The target is a MerR family transcriptional regulator from Streptomyces.

Target sequence: MEELAEVAGITVRTVRFYRERKLIPPPRREGRIAWYDDTHLARLHTIAALLERGHTLSGIAELAEAFDHGRDVAELLGLGAPSEEVPVRLSPEELADRFGGQATPENLAAALDLGYLGTDGGEIVHISRRLLDTSAALVREGIPLADVLAAAKQVRSHADALAELFTELVLAQPGRTTEDLQRLRPLAKSVVEAEVSMALDRWLQRQR

Starting minibinder sequence: MSRRERIREKLEEAREFYAEEKKYHAEALEHGRFKDEEDRRESERAVRRKARAVSFLEEALRGVEREEARQ

Co-folded model of the target and the binder:
């Protein structure tokens, strides 16, 4: 158990806690010796990824039960490759330093609801370092954090629609898989970035 | 599931992690199970991080409750 926890980057207590909740399978035993393997490590990485995306341990346990019955857990959750976003562990003090008095209870609730903030092993995590840095930069420019978060909710809605469009475009082709979707992701991102840039240009031209 | 219910579920989980971490730290300290001083300090830091996560989620839940009370 100690070796598994060290490789997974979590405490032995967290591994034991997950085992007690049946989130990981029991070890293989030879007499009194318990053996953990790469299957256990893969499960711990999956749990961490789901927690980072805002799922709860109760929800993860329900999905683990479905997985044990031969269901594709990654497909059920819409997970493919690991996220490209780099998460950040945060203390309340670090949030206060970045956002000052704008880390209000209401703004914390909004960030949790968006899934920008979450928990991993009972600790606070922001899902994306670049979104954290960008949000802080907008607040430093004088945009209230409440307005940044409200705008983020609207951006999420547009991003969801764009993801659906890209997914339909790629998967409509015979023989295409979610692996193709992941490989072609940079093209979709390039199109979206260019279109947003040009939309801002059009707005500025209209001001003249 | 409502935003309040989602935050409450996260809070309940965070409280369980905090309780487990405190229990481990207290037992390890009592029985001399830390390898060295750095091991002890890391365990203490883990307890503090989990305590702060509980407080953070409690504050966020109060924010939801205040918004609902205004409506």
């Amino acid at each position: 158990m100690e070796e598994l926890a060290e490789v997974a980057g979590i405490t032995v207590r967290t591994v034991r806690f997950y085992r007690e909740r049946k989130l990981i399978p029991p070890p293989r035993r030879e007499g009194r010796i318990a053996w953990y393997d790469d299957t256990h490590l893969a499960r711990l990485h999956t749990i961490a990824a789901l927690l980072e995306r805002g799922h709860t341990l109760s929800g993860i346990a329900e999905l683990a039960e479905a997985f044990d019955h031969g269901r594709d857990v990654a497909e059920l959750l819409g997970l493919g490759a690991p996220s490209e976003e780099v998460p950040v562990r945060l203390s309340p003090e670090e949030l206060a330093d970045r956002f000052g008095g704008q880390a209000t209870p209401e703004n914390l609730a909004a960030a949790l609801d968006l899934g920008y903030l979450g928990t991993d092993g009972g600790e606070i995590v922001h899902i994306s370092r670049r979104l954290l840095d960008t949000s802080a930069a907008l607040v430093r420019e004088g945009i209230p954090l409440a307005d940044v978060l409200a705008a983020a909710k609207q951006v999420r809605s547009h991003a969801d629609a764009l993801a659906e469009l890209f997914t339909e475009l790629v998967l409509a082709q015979p023989g295409r898989t979610t692996e193709d979707l992941q490989r072609l992701r940079p093209l979709a991102k390039s199109v979206v970035e260019a279109e947003v840039s040009m939309a801002l240009d059009r707005w500025l031209q209209r001001q003249r | 599931m409502s935003r309040r219910e989602r935050i409450r579920e996260k809070l309940e989980e965070a409280r369980e992690f905090y309780a487990e971490e405190k229990k481990y730290h207290a037992e390890a300290l009592e029985h001399g199970r830390f390898k060295d001083e750095e091991d002890r300090r890391e365990s203490e830091r883990a307890v503090r991080r989990k305590a702060r996560a509980v407080s953070f989620l409690e504050e966020a839940l109060r924010g939801v409750e205040r918004e609902e009370a205004r409506q």

All structures and binding effects described here are computed estimates that only experiments could confirm.

## Trial 1: Position 63

The first mutation was G to M at binder position 63, where helix 2 just grazed target P105 and E106. Predicted affinity decreased sharply, and the starting design stood. No reliable binding pose emerged, perhaps because this spot had no room for a long side chain.

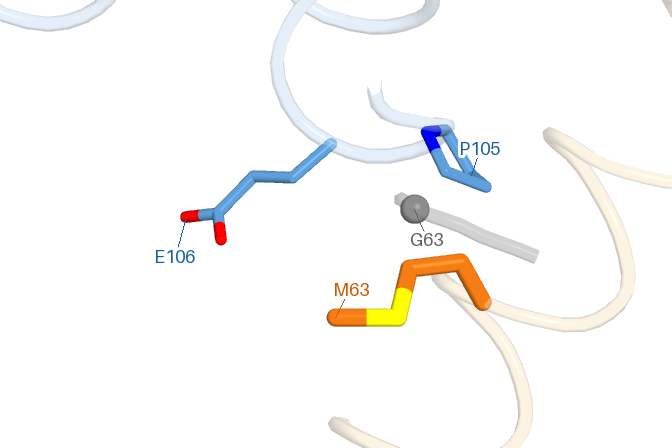
G to M at position 63 near target P105 and E106, with the old side chain gray, the new one orange and target residues blue. The close-ups each come from a single predicted structure, whose polar contacts are dashed; a bond that most other predictions lack is treated as absent in the text.

## Trial 2: Positions 3 and 52

R to Q at position 3 came with R to K at position 52. Binder R3 had rested on target D113, while R52 lay against target P92 and formed a salt bridge with E93. Predicted affinity was essentially unchanged, and neither mutation was kept. Lysine preserved the charge and both contacts. Q3 stayed on D113 and added a hydrogen bond to the backbone of target A109, without evident benefit.

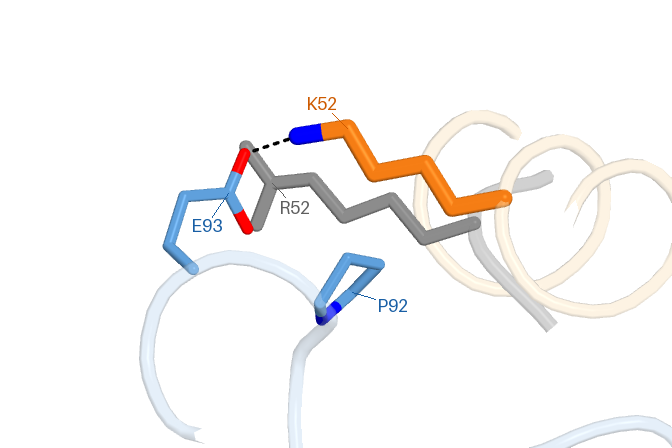
R to K at position 52, beside target P92 and E93.

## Trial 3: Position 67

E to Y at position 67 replaced a glutamate lying against target E106. The variant was equivalent by the score and was set aside. The tyrosine found no lasting contact, while binder R3 gained a salt bridge with target D113. The glutamate's contact was probably dispensable.

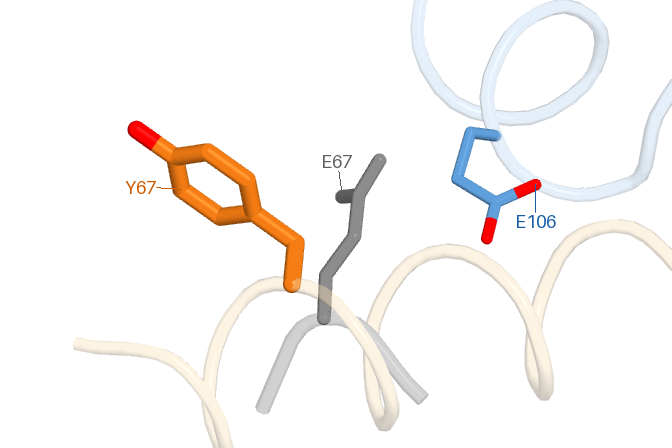
E to Y at position 67, with target E106.

## Trial 4: Positions 24 and 50

This trial combined Y to F at position 24, which had no consistent target contact, with K to Q at position 50, which had a salt bridge to target E123. The pair was predicted to bind far worse and was dropped. The binder could not be placed with confidence. Losing the lysine's charge seemed the likelier cause, although the two effects were not separated.

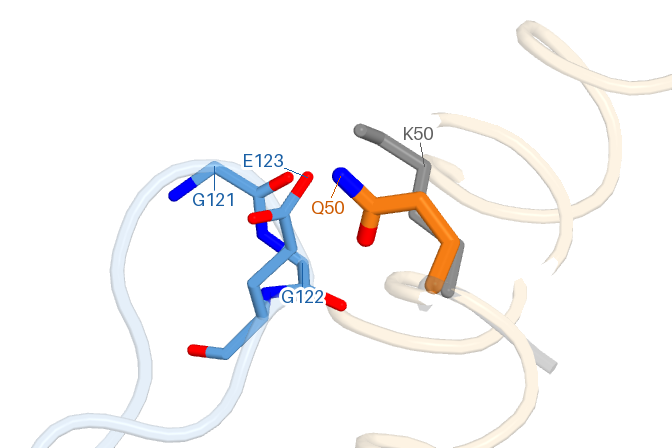
K to Q at position 50, overlaid on the earlier pose near target G121, G122 and E123.

## Trial 5: Positions 59 and 60

E to F at position 59 accompanied A to D at position 60. The glutamate had touched target P105 and L108, and the alanine target L108 and A109. The result was far inferior by the score and was discarded. It had no dependable pose. Burying aspartate against nonpolar residues would be costly, though the bulky phenylalanine may also have interfered.

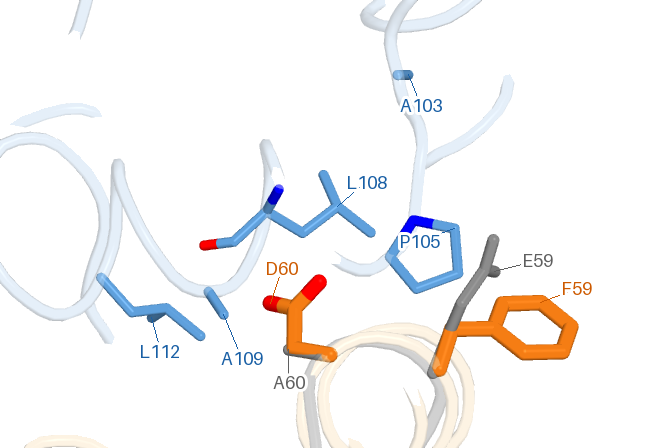
E to F at position 59 and A to D at position 60, overlaid on the earlier pose near target P105, L108 and A109.

## Trial 6: Position 56

F to L at position 56 exchanged a ring nestled among target L95, L108, L117 and I124 for a smaller, branched side chain. Predicted affinity increased, making this the best design so far. The binder shifted, and leucine touched only L108 and I124. Despite having fewer partners, it may have let the helix settle more comfortably while keeping the contact hydrophobic.

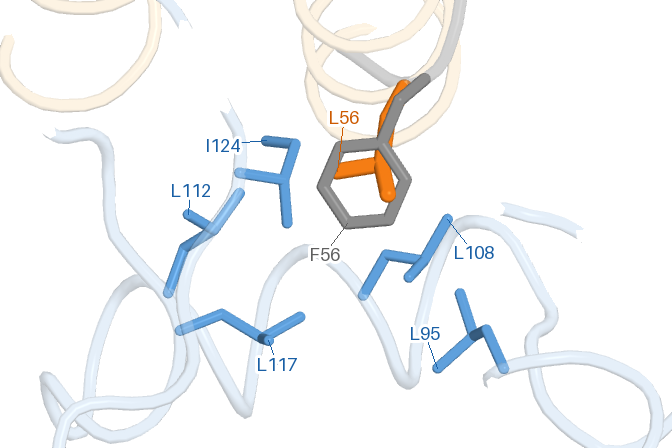
F to L at position 56, among target L95, L108, L112, L117 and I124.

## Trial 7: Positions 3 and 17

Two mutations fell in helix 1: R to A at position 3, against target D113, and F to Y at position 17, against target G121 and G122. The variant was predicted to bind better, and both were carried forward. The pose moved, but each residue retained its partners. Tyrosine still offered a flat ring to the exposed backbone of the glycine loop, yet the contacts did not reveal which mutation helped or why.

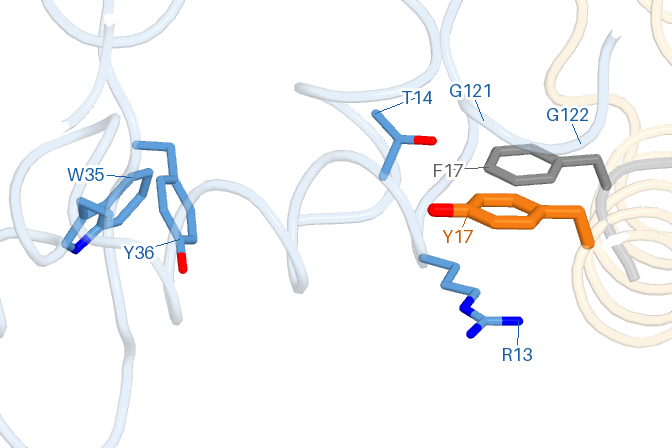
F to Y at position 17, with target residues including R13, G121 and G122.

## Trial 8: Position 24

Y to W at position 24 enlarged a residue with no regular partner on the target. Predicted affinity held level, so tyrosine stayed. The tryptophan reached target R16, but this extra contact apparently added little.

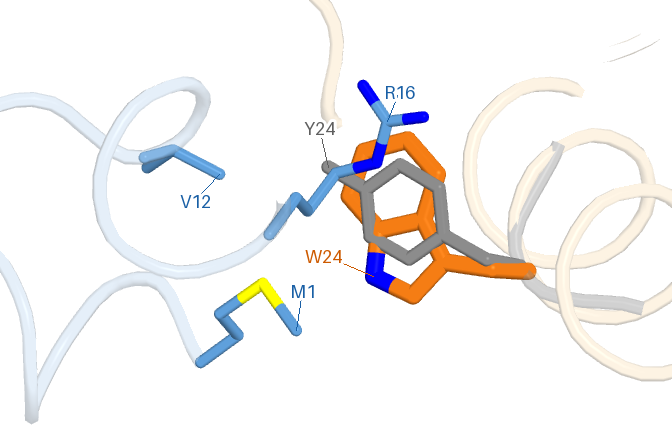
Y to W at position 24 near target M1, V12 and R16, with the old binder overlaid on the new pose.

## Trial 9: Position 52

R to E at position 52 reversed the charge of a residue that lay on target P92 and paired with target E93. The variant was superior by the score and became the best design so far. Glutamate kept the P92 contact without the salt bridge, the binder moved, and its A53 lost contact with target I124. These losses did not explain the gain, though the new seating may have suited the interface as a whole.

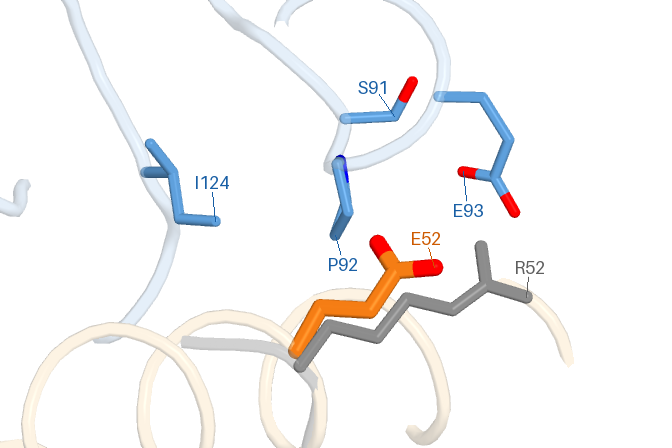
R to E at position 52 near target P92, E93 and I124, with the old binder overlaid on the new pose.

## Trial 10: Positions 17 and 52

Y to Q at position 17 was paired with E to Y at position 52. The tyrosine had covered target G121 and G122, and the glutamate target P92. Predicted affinity decreased greatly, and neither was retained. Both new residues kept those partners in a shifted pose, with Y52 also reaching target S91. Binder A53 regained target I124, but binder K50 lost its salt bridge to target E123. That loss, or the missing ring at 17, could have contributed.

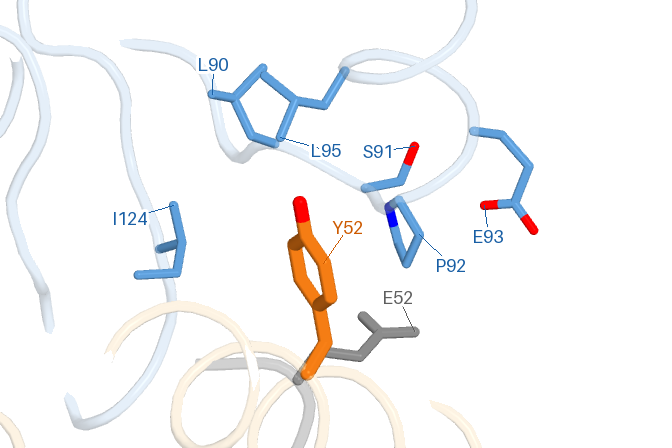
E to Y at position 52, with target residues including S91, P92 and I124.

## Trial 11: Position 56

L to K at position 56 altered the side chain resting on target L108 and I124. The variant was predicted to bind much worse, so leucine remained. No convincing pose was found, probably because this hydrophobic patch could not compensate for burying a charge.

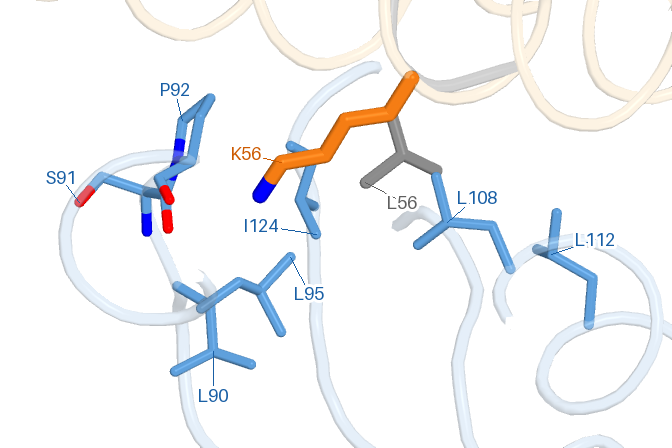
L to K at position 56, overlaid on the earlier pose near target L95, L108 and I124.

## Trial 12: Positions 52 and 53

Next came E to R at position 52, which touched target P92, and A to T at position 53, which touched target E123. The pair was inferior by the score and was not kept. Arginine restored the salt bridge with target E93. Threonine hydrogen bonded to the backbone of target G122 and contacted G122, E123 and I124, while binder L57 reached target T119. Undoing the favorable mutation of trial 9 may have outweighed these additions, but threonine's own effect was unresolved.

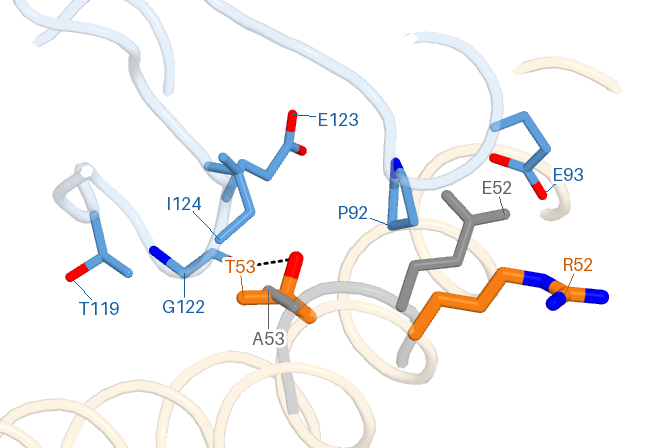
E to R at position 52 and A to T at position 53 near target E93, G122 and E123, with the old binder overlaid on the new pose.

## Trial 13: Position 59

E to S at position 59 shortened a side chain lying across target P105 and L108. Predicted affinity hardly moved, and glutamate was retained. Serine only brushed those residues, suggesting that close packing here mattered little.

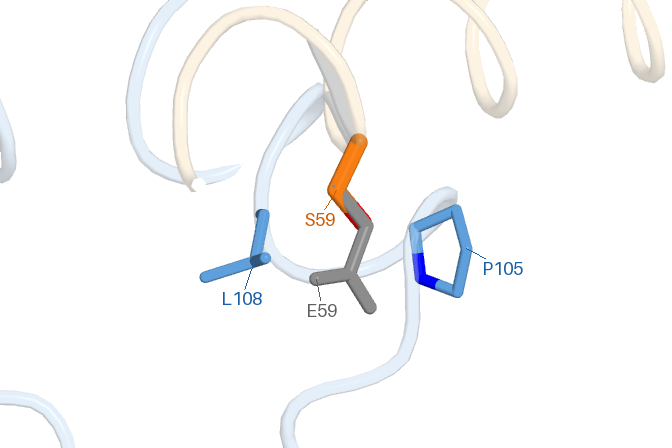
E to S at position 59 near target P105 and L108, with the old binder overlaid on the new pose.

## Trial 14: Positions 53 and 56

A to R at position 53, against target E123, was tried with L to A at position 56, against target L108 and I124. A large decrease in predicted affinity ruled the pair out. The binder's placement became uncertain. Arginine may have crowded a tight spot, alanine may have left the hydrophobic patch uncovered, or both.

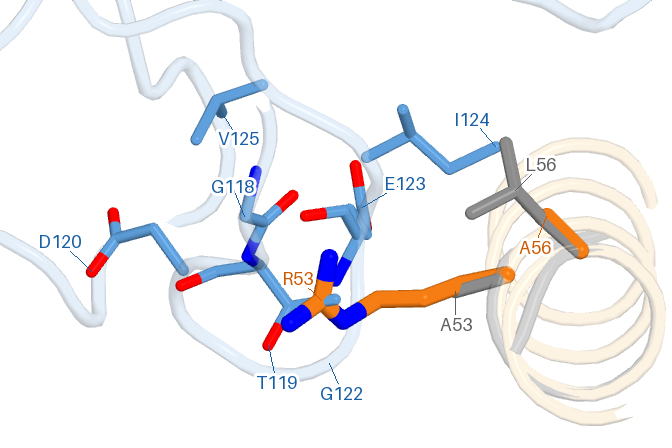
A to R at position 53 and L to A at position 56, overlaid on the earlier pose near target G122, E123 and I124.

## Trial 15: Positions 50 and 59

K to N at position 50 came with E to L at position 59. The lysine had lain along target E123 in a salt bridge, and the glutamate had touched target P105 and L108. Far inferior by the score, the variant was dropped. It lacked a trustworthy pose. As in trial 4, the lost positive charge was a plausible cause, though leucine could not be excluded.

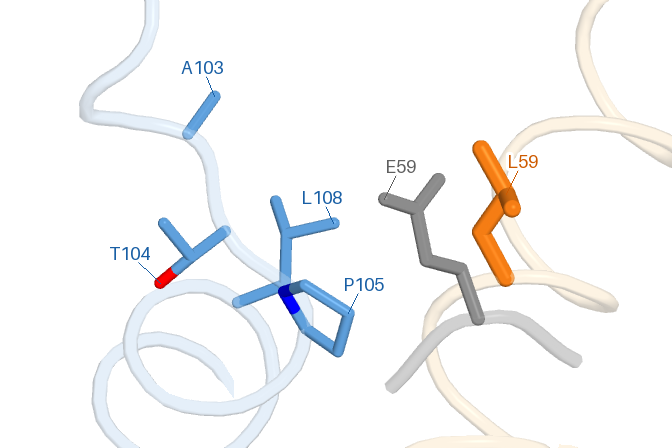
E to L at position 59, overlaid on the earlier pose near target P105 and L108.

## Trial 16: Position 24

Y to F at position 24, now alone, removed the hydroxyl from a residue without a stable target contact. The variant was predicted to bind about equally well and was not adopted. Phenylalanine likewise found no steady partner. This pointed further toward position 50 as the problem in trial 4, although the surrounding design had since changed.

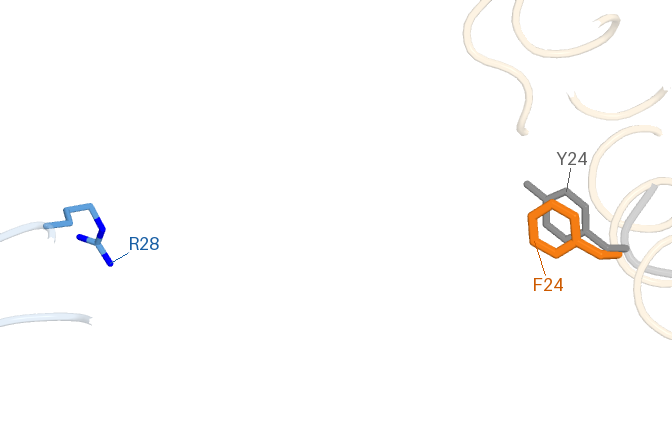
Y to F at position 24, with target R28.

## Trial 17: Position 17

Y to K at position 17 replaced the ring lying on target G121 and G122. Predicted affinity decreased steeply, and tyrosine stayed. No well-defined pose remained. A flexible, charged chain was presumably a poor substitute for a flat surface against the loop.

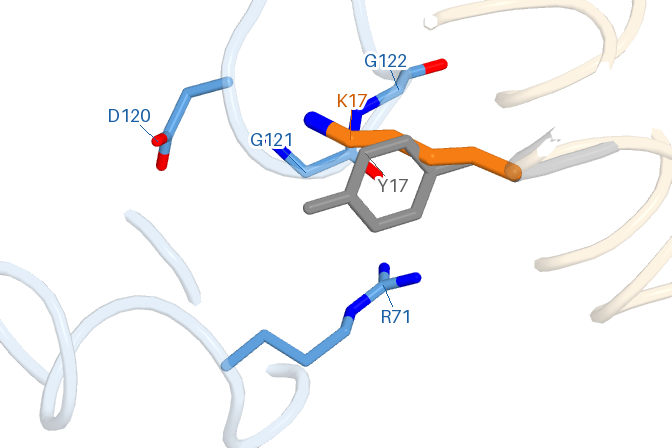
Y to K at position 17, overlaid on the earlier pose near target D120, G121 and G122.

## The final design and the target's preferences

The best design overall came from trial 9 and carried R to A at position 3, F to Y at position 17, R to E at position 52 and F to L at position 56. It was predicted to bind far better than the start, with a confidently modelled interface.

Final sequence: MSARERIREKLEEAREYYAEEKKYHAEALEHGRFKDEEDRRESERAVRRKAEAVSLLEEALRGVEREEARQ

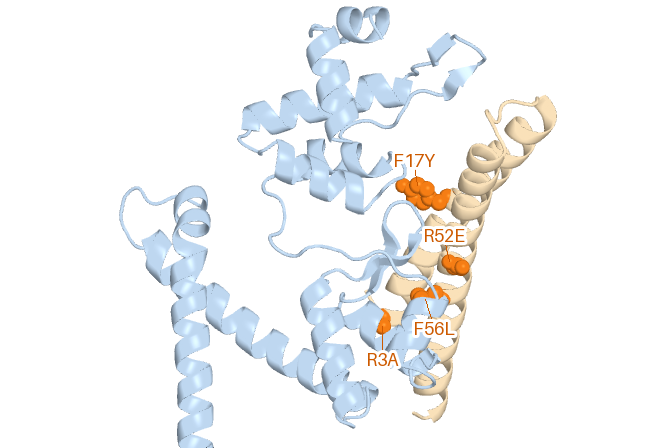
The final complex, with the target pale blue, the binder pale orange and side chains that differ from the start as orange spheres.

The predictions favored a compact, nonpolar center. Binder L56 lay on target L108 and I124, where leucine outperformed phenylalanine and lysine fared badly. Binder I7 and L57, never varied, covered target L112. Alanine looked safest at binder positions 53 and 60, though replacements came only in pairs, and glycine was much preferred to methionine at 63. At position 17, an aromatic ring appeared to suit target G121 and G122.

Around this center, binder R6 paired with target D113, R49 and K50 with target E123, and R66 and R70 with target E106. Of these, only K50 was mutated, and every variant that lost its salt bridge did much worse, always with two mutations present. Position 52, however, favored glutamate over a salt-bridging arginine, and positions 24, 59 and 67 tolerated the single mutations tried. Overall, the predictions argued against putting charge on the hydrophobic patch, adding bulk where the helix approaches the target closely, and assuming that more contacts make a better binder.